Mutating a nanobody against 2-oxo-4-hydroxy-4-carboxy-5-ureidoimidazoline decarboxylase

The binder covers a mostly helical surface on 2-oxo-4-hydroxy-4-carboxy-5-ureidoimidazoline decarboxylase from Bacillaceae, where glutamates lie among leucines and aromatic side chains. All structures and binding effects here are computed, and none is an experimental measurement.

Target sequence: MYTLEEINKMDKEQFIARIGWVFEHTPWVASKAWDLFPAIHSLNQLHEVMVQVVKEASKDEQLNLIRAHPDLGGRIKMTDSSVKEQQGAGLDQLSEAEFESFLLLNKEYRQKFDFPFILAVKGHTKDTIYQEMERRMKHSIDEEFATALSQIFKISFIRLEGIVKDALEA

Starting nanobody: QVQLQESGGGLVQAGGSLRLSCKASGITLSTLIVTWYRQAPGKERELVALINSRGTSITVDSVKGRFTISRDNVQNTVYLEMNNLKPEDTAVYYCNAREGFDDDSYWGQGTQVTVSS

Predicted structure:
Amino acid sequence: MYTLEEINKMDKEQFIARIGWVFEHTPWVASKAWDLFPAIHSLNQLHEVMVQVVKEASKDEQLNLIRAHPDLGGRIKMTDSSVKEQQGAGLDQLSEAEFESFLLLNKEYRQKFDFPFILAVKGHTKDTIYQEMERRMKHSIDEEFATALSQIFKISFIRLEGIVKDALEA
Amino acid sequence: QVQLQESGGGLVQAGGSLRLSCKASGITLSTLIVTWYRQAPGKERELVALINSRGTSITVDSVKGRFTISRDNVQNTVYLEMNNLKPEDTAVYYCNAREGFDDDSYWGQGTQVTVSS
Repeated sequence: MYTLEEINKMDKEQFIARIGWVFEHTPWVASKAWDLFPAIHSLNQLHEVMVQVVKEASKDEQLNLIRAHPDLGGRIKMTDSSVKEQQGAGLDQLSEAEFESFLLLNKEYRQKFDFPFILAVKGHTKDTIYQEMERRMKHSIDEEFATALSQIFKISFIRLEGIVKDALEA
Repeated sequence: QVQLQESGGGLVQAGGSLRLSCKASGITLSTLIVTWYRQAPGKERELVALINSRGTSITVDSVKGRFTISRDNVQNTVYLEMNNLKPEDTAVYYCNAREGFDDDSYWGQGTQVTVSS
């Protein structure tokens, strides 16, 4: 956990290494955000500057950020009664029918949008994830691109809350 | 009342064909995931084929190229077309319909398929 004071004392390389990972494999977000900061006064401000960097980036850069995320197909598994290892939001404990349904839907999603399905999984179950995928399959490519970015912003905020002491107690 | 009714089973010689039907009443199949299962005596129920709400489907490897699942939304019916039948395909075939991954799913009573050598 870092305080805001500790973050403000970081040099650019430290900031990228320690904070920049909140955007999946995309260090240029933190690099550009560093160049825009005079000082960080809150968790929300820190996050909003990084989000603005992504929003002002080219469509190709935004697409690269989206494609840096792991594919759902590599995260889904049928339940193995002999092994109890958690790898995601219940997607590693699927029945055979559930597994086949997710695999098919993920294939359809990738065929339509040509980028991975991105969802901030906090608070979701396998059922709510499936329903969200079904709903988002109805989106246009432009709508889903915007939705994917919105989910990346949620994920990055959750990650940032986990490492910055400025986060408020609920 | 929700009911799923399988039909089209029977006795057929190896190499023959059958078409199973799963007709629904009290629920609309077009928005559901429909799965065909089969269960041979003394064995666990196994998945055979699945069709999603968009009409995209899968079949398991043991029946790939021989079985085809399809949907007729006007008749509120899902079919399992079974070709080049083998004695190991002998089982009771069940259809199952579900909205998602919650516990709200519906089962038919099953239809017997018997393939003689």

Residues are numbered sequentially along each chain, with no antibody numbering scheme. At the start, the nanobody's CDR2 loop lies over target Leu104 and Glu108, while CDR1 and CDR3 reach target Tyr130. Each step mutates the baseline, meaning the best nanobody so far, and is compared with it.

Step 1. If I58E were made, would binding to the target suffer? Prediction: Yes, it would, and the baseline stays. Binder Ile58, in CDR2, rests against target Glu100 and Leu104. The variant cannot be placed on the target with confidence. A glutamate here probably gives up nonpolar contact with the leucine while bringing two negative charges together.

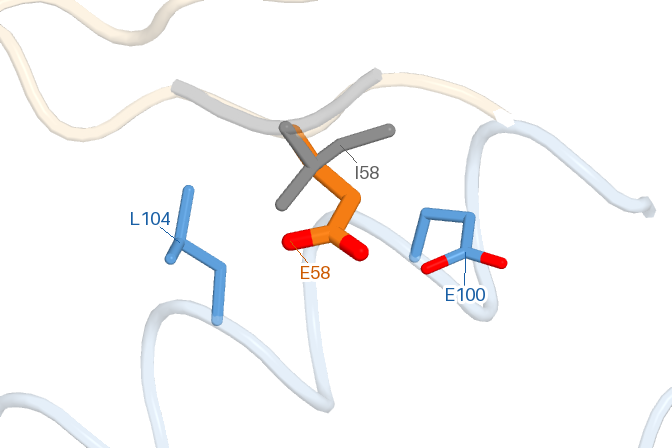
I58E overlaid on the earlier pose near target Glu100 and Leu104, with the old side chain gray, the new one orange and target residues blue. Each close-up shows one of several predicted models, with close polar atoms joined by dashes; the text counts only contacts that most of the models share.

Step 2. Should we expect G100Q to leave binding intact, or change it? Prediction: Leave it about intact, so the mutation is not kept. Binder Gly100, in CDR3, only grazes target Asp127 and Gln131, whereas glutamine lies against target Tyr130 and hydrogen-bonds to it. The nanobody also shifts: its Tyr37 and Arg45 reach target Glu100 and Glu96, respectively, but its Leu47 leaves target Glu96 and Ala97. Gains and losses appear to cancel.

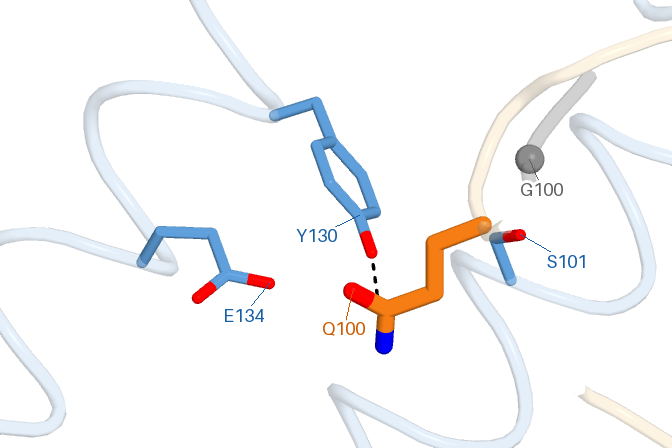
G100Q near target Ser101, Tyr130 and Glu134, with the old binder overlaid on the new pose.

Step 3. Could N52R cost the binder some of its grip? Prediction: Yes, the grip loosens greatly, and Asn52 stays. This CDR2 residue touches target Leu104 and hydrogen-bonds to target Glu108. With arginine, no reliable binding arrangement emerges. A positive charge might seem to suit the glutamate, but the long side chain probably cannot fit where the compact amide does.

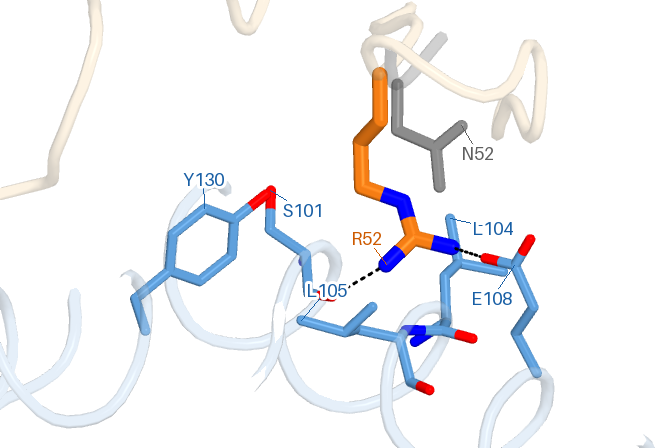
N52R with target Ser101, Leu104, Leu105, Glu108 and Tyr130.

Step 4. Where does the R54A variant land relative to the baseline? Prediction: Far below it, so it is dropped. Binder Arg54, in CDR2, forms salt bridges with target Glu108 and Glu134, spanning two acidic sites. Alanine has neither the reach nor the charge, and the variant's position on the target becomes uncertain. This suggests that the arginine anchors the loop.

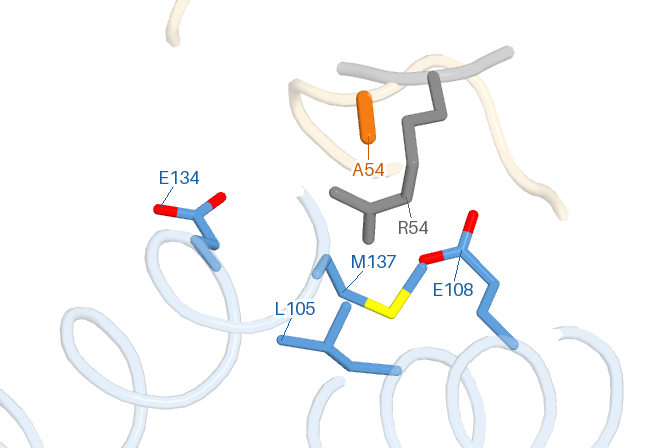
R54A with target Leu105, Glu108, Glu134 and Met137.

Step 5. What does F101K do to binding? Prediction: Nothing notable, and the baseline is unchanged. Binder Phe101, in CDR3, nestles among target Glu98, Ser101, Phe102, Lys126, Asp127 and Tyr130. Lysine keeps contact with Glu98 and Tyr130 and forms a salt bridge with Asp127. The nanobody shifts, and its Thr35 and Tyr37 hydrogen-bond to target Glu100. These polar gains may offset the lost ring.

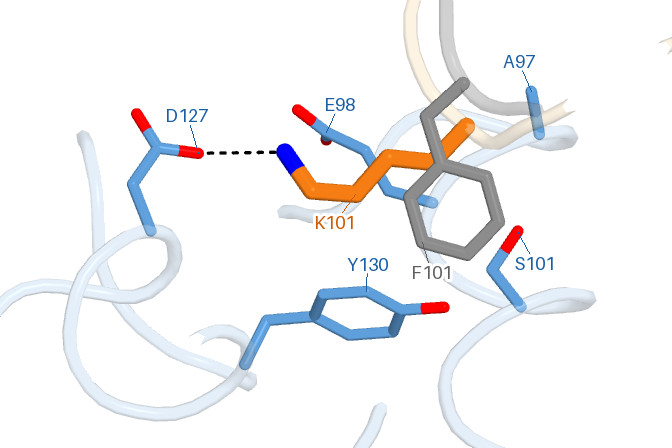
F101K near target Ala97, Glu98, Ser101, Asp127 and Tyr130, with the old binder overlaid on the new pose.

Step 6. Could F101M together with D102I weaken the interaction? Prediction: Unlikely; the pair should strengthen it, and becomes the baseline. In CDR3, methionine retains the ring's contacts with target Glu98, Phe102, Lys126 and Tyr130. Binder Asp102 only brushes target Asp127, and the isoleucine replacing it finds no lasting partner. The nanobody shifts, moving its Ile33 from target Tyr130 to Ser101 and Leu104, and its Tyr37 bonds to target Glu100. A flexible nonpolar side chain may fit better, or removing an acid from an acidic neighborhood may help; the two effects cannot be separated here.

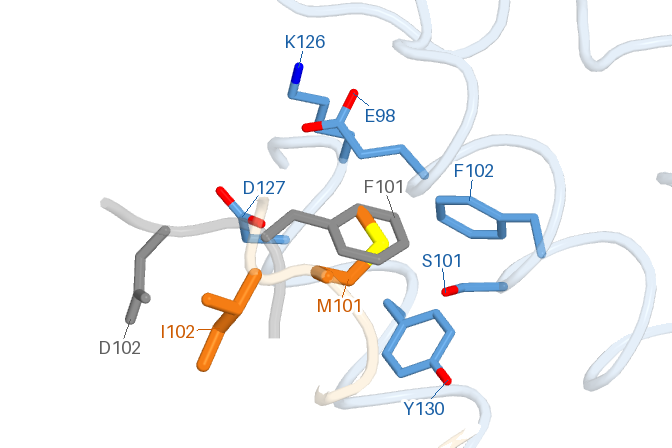
F101M and D102I with target Glu98, Ser101, Phe102, Lys126, Asp127 and Tyr130.

Step 7. If G100K were made, would binding suffer? Prediction: No, it would improve, and the mutation joins the baseline. Binder Gly100 now offers a backbone hydrogen bond to target Ser101. Lysine lays its chain against target Tyr130 and forms a salt bridge with target Glu134, while the backbone of binder Met101 takes over the bond to Ser101. Glutamine also reached Tyr130 without a net gain, so the charge plausibly matters, although that step used an earlier baseline.

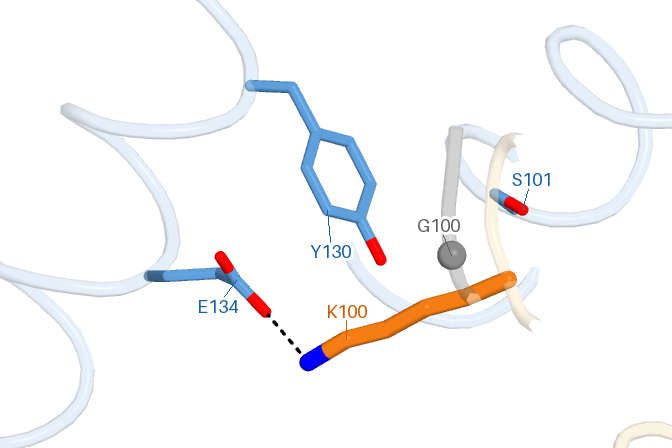
G100K with target Ser101, Tyr130 and Glu134.

Step 8. Should we expect S57T to leave binding intact, or change it? Prediction: Leave it essentially intact, and Ser57 is retained. This CDR2 position hydrogen-bonds to target Lys107 through its backbone, both before and after the mutation. A few contacts rearrange elsewhere, but an extra methyl group probably matters little to a bond made by the main chain.

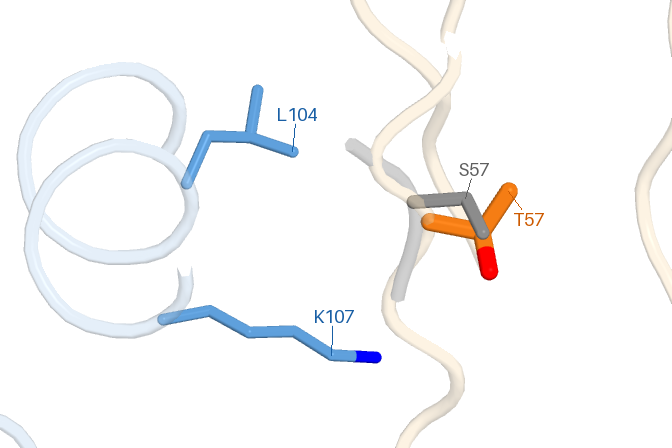
S57T with target Leu104 and Lys107.

Step 9. Could I51P cost the binder some of its grip? Prediction: Yes, much of it, and the mutation is discarded. Binder Ile51, at the start of CDR2, hardly meets target Leu104, yet the proline variant has no dependable placement. Direct contacts do not explain this. Proline restricts the backbone and lacks an amide hydrogen, so it may distort the strand supporting the loop.

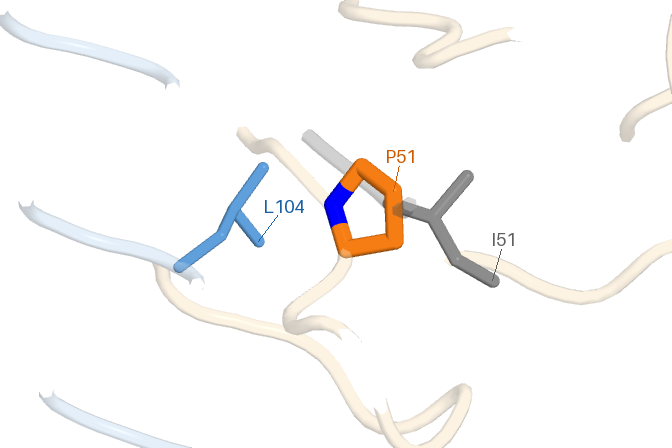
I51P overlaid on the earlier pose near target Leu104.

Step 10. Where does the R98D variant land relative to the baseline? Prediction: Well below it, by a large margin, so Arg98 stays. This CDR3 residue forms salt bridges with target Glu96 and Glu100 and touches target Ala97. With aspartate, the complex cannot be modelled confidently. Reversing the charge likely turns attraction to both glutamates into repulsion.

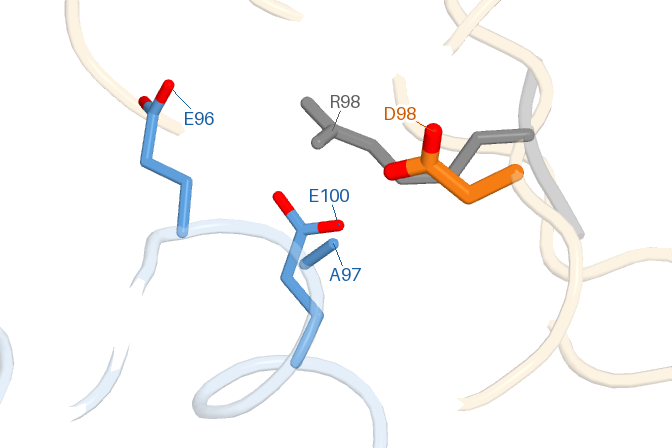
R98D with target Glu96, Ala97 and Glu100.

Step 11. What do I102T and D103N together do to binding? Prediction: They weaken it greatly, and neither is kept. Locally, little changes in CDR3: position 102 still skims target Ala97, and position 103 still hydrogen-bonds to target Ser95. Elsewhere, binder Ile58 loses target Lys107 and binder Arg98 loses its salt bridge with target Glu96. These changes do not clearly explain so large a drop, and neither mutation can be singled out.

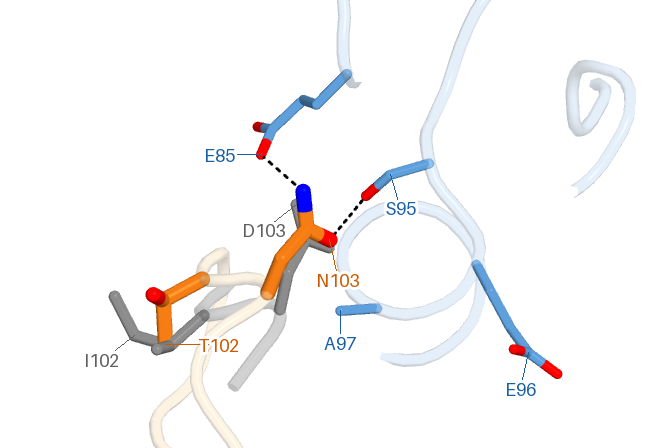
I102T and D103N with target Glu85, Ser95, Glu96 and Ala97.

Step 12. Could I58T together with R98Y weaken the interaction? Prediction: Yes, it likely weakens it severely, and the baseline stands. Binder Ile58 now lies against target Leu103, Leu104 and Lys107, while binder Arg98 pairs with target Glu96 and Glu100. The variant settles into no trustworthy arrangement. Threonine offers less nonpolar surface and tyrosine has no positive charge, so either or both could be responsible.

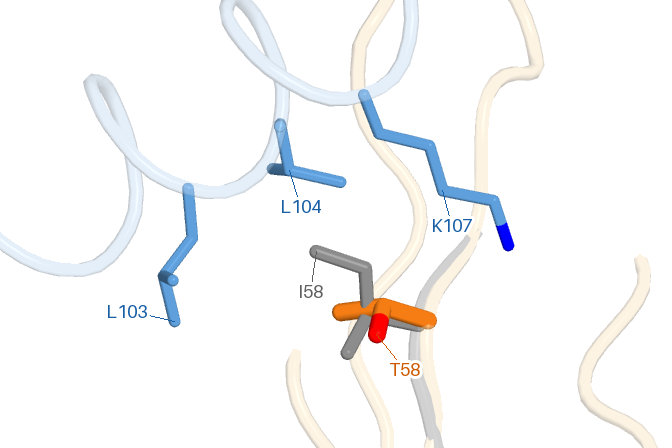
I58T overlaid on the earlier pose near target Leu103, Leu104 and Lys107.

Step 13. If I58L and M101F were made, would binding suffer? Prediction: Yes, heavily, so both are dropped. Leucine at binder position 58 keeps target Leu103 but loses Leu104 and Lys107. Phenylalanine at binder position 101 keeps most of methionine's contacts but loses target Phe102. Binder Glu44 also comes close to target Asp80, a like charge. Both mutations preserve nonpolar character, which suggests that shape matters at one or both sites.

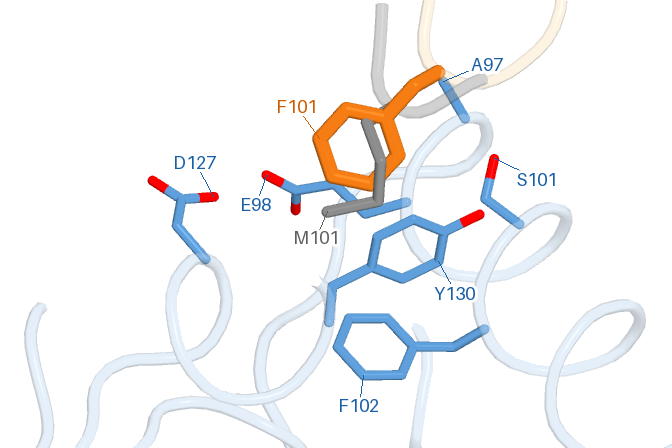
M101F with target Ala97, Glu98, Ser101, Phe102, Asp127 and Tyr130.

Step 14. Should we expect T35L with R98G to leave binding intact, or change it? Prediction: Change it, much for the worse, and the pair is set aside. Binder Thr35, in CDR1, hydrogen-bonds to target Glu100, which also pairs with binder Arg98. Neither leucine nor glycine can replace those side-chain bonds, and the variant's placement is unresolved. Depriving the glutamate of two partners is a plausible cause, though each mutation's share is unknown.

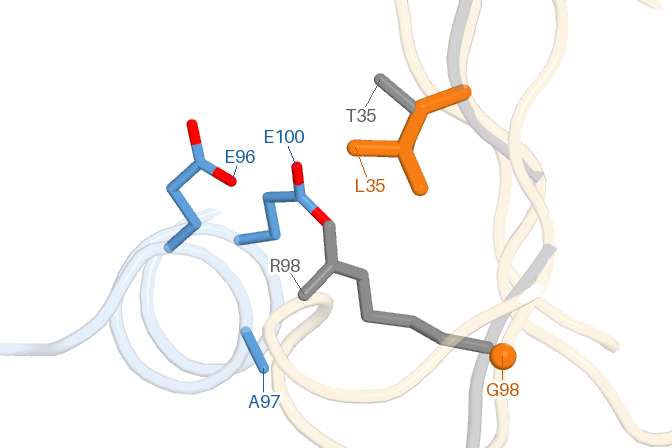
T35L and R98G overlaid on the earlier pose near target Glu96, Ala97 and Glu100.

Step 15. Could N52T cost the binder some of its grip? Prediction: Yes, the grip loosens sharply, and Asn52 again stays. Threonine can donate a hydrogen bond, but it is shorter and branches near the backbone, and no convincing complex results. Taken with N52R, this suggests that touching target Leu104 while bonding to target Glu108 depends on asparagine's particular length and shape.

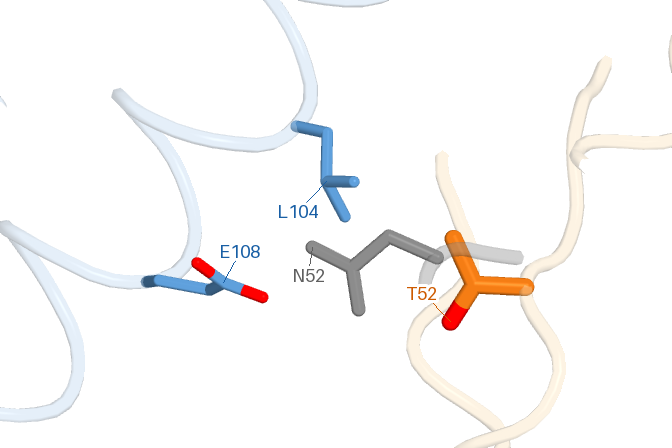
N52T with target Leu104 and Glu108.

Step 16. Where does the I33E variant land relative to the baseline? Prediction: Far below it, so it is not carried forward. Binder Ile33, in CDR1, sits against target Ser101 and Leu104. Glutamate still touches the leucine and even hydrogen-bonds to the serine. That bond probably cannot repay the cost of partly burying a negative charge on an already acidic surface.

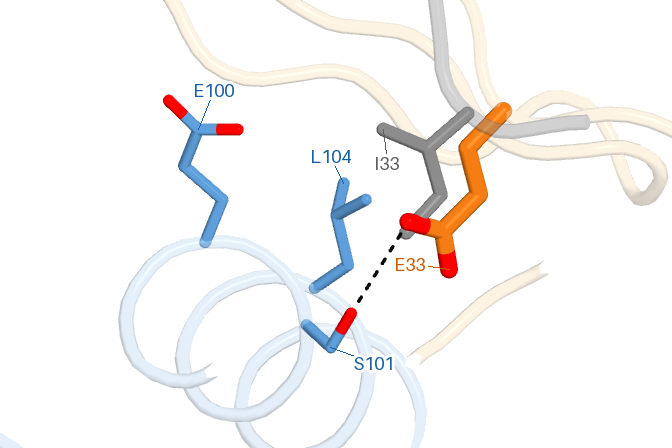
I33E with target Glu100, Ser101 and Leu104.

Step 17. What does R98K do to binding? Prediction: It strengthens binding, and becomes the baseline. Like arginine, lysine touches target Ala97 and forms a salt bridge with target Glu100. It gives up the bridge to target Glu96 but now also lies against Glu100. The contacts do not fully explain the gain; the slimmer side chain may fit better while keeping the charge that R98D reverses.

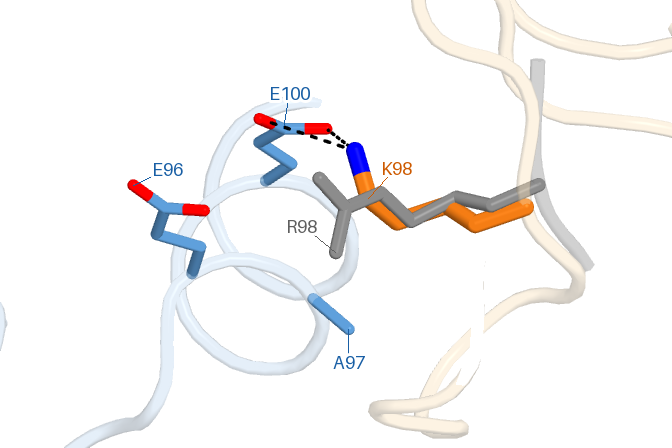
R98K with target Glu96, Ala97 and Glu100.

The best design overall carries R98K, G100K, F101M and D102I, all in CDR3. It is predicted to bind far better than the starting nanobody, with a confidently modelled interface.

Final nanobody: QVQLQESGGGLVQAGGSLRLSCKASGITLSTLIVTWYRQAPGKERELVALINSRGTSITVDSVKGRFTISRDNVQNTVYLEMNNLKPEDTAVYYCNAKEKMIDDSYWGQGTQVTVSS

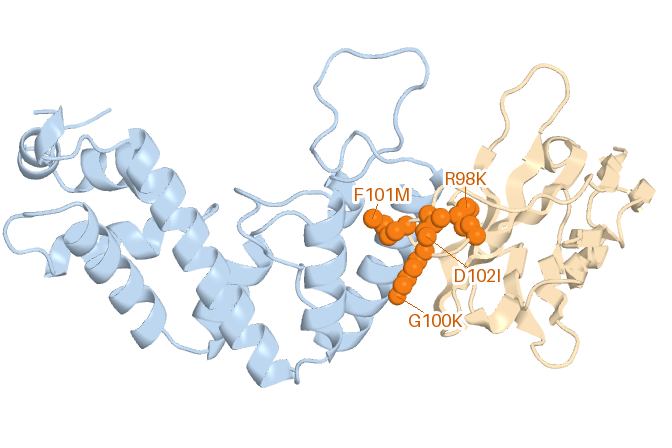
The final complex, with the target pale blue, the binder pale orange and side chains that differ from the start as orange spheres.

On this target, the predictions favor a nonpolar center bordered by partners for the glutamates. Binder Ile33, Leu50 and Ile58 cover target Leu104, and binder Met101 rests against target Phe102 and Tyr130, although position 101 tolerates lysine in the starting design. Positive side chains suit the border: binder Lys98 pairs with target Glu100, Arg54 with Glu108, Lys100 with Glu134 and Arg45 with Glu96. Binder Thr35 and Tyr37 add hydrogen bonds to target Glu100, as Asn52 and Thr56 do to target Glu108. Binder position 57 accepts serine or threonine.

The predictions disfavor acids at binder positions 33, 58 and 98, alanine in place of Arg54, proline at 51, and arginine or threonine in place of Asn52. Paired mutations also give reason for caution at positions 35, 102 and 103. Charge appears to help where the side chain fits and reaches its partner without disturbing the nonpolar center.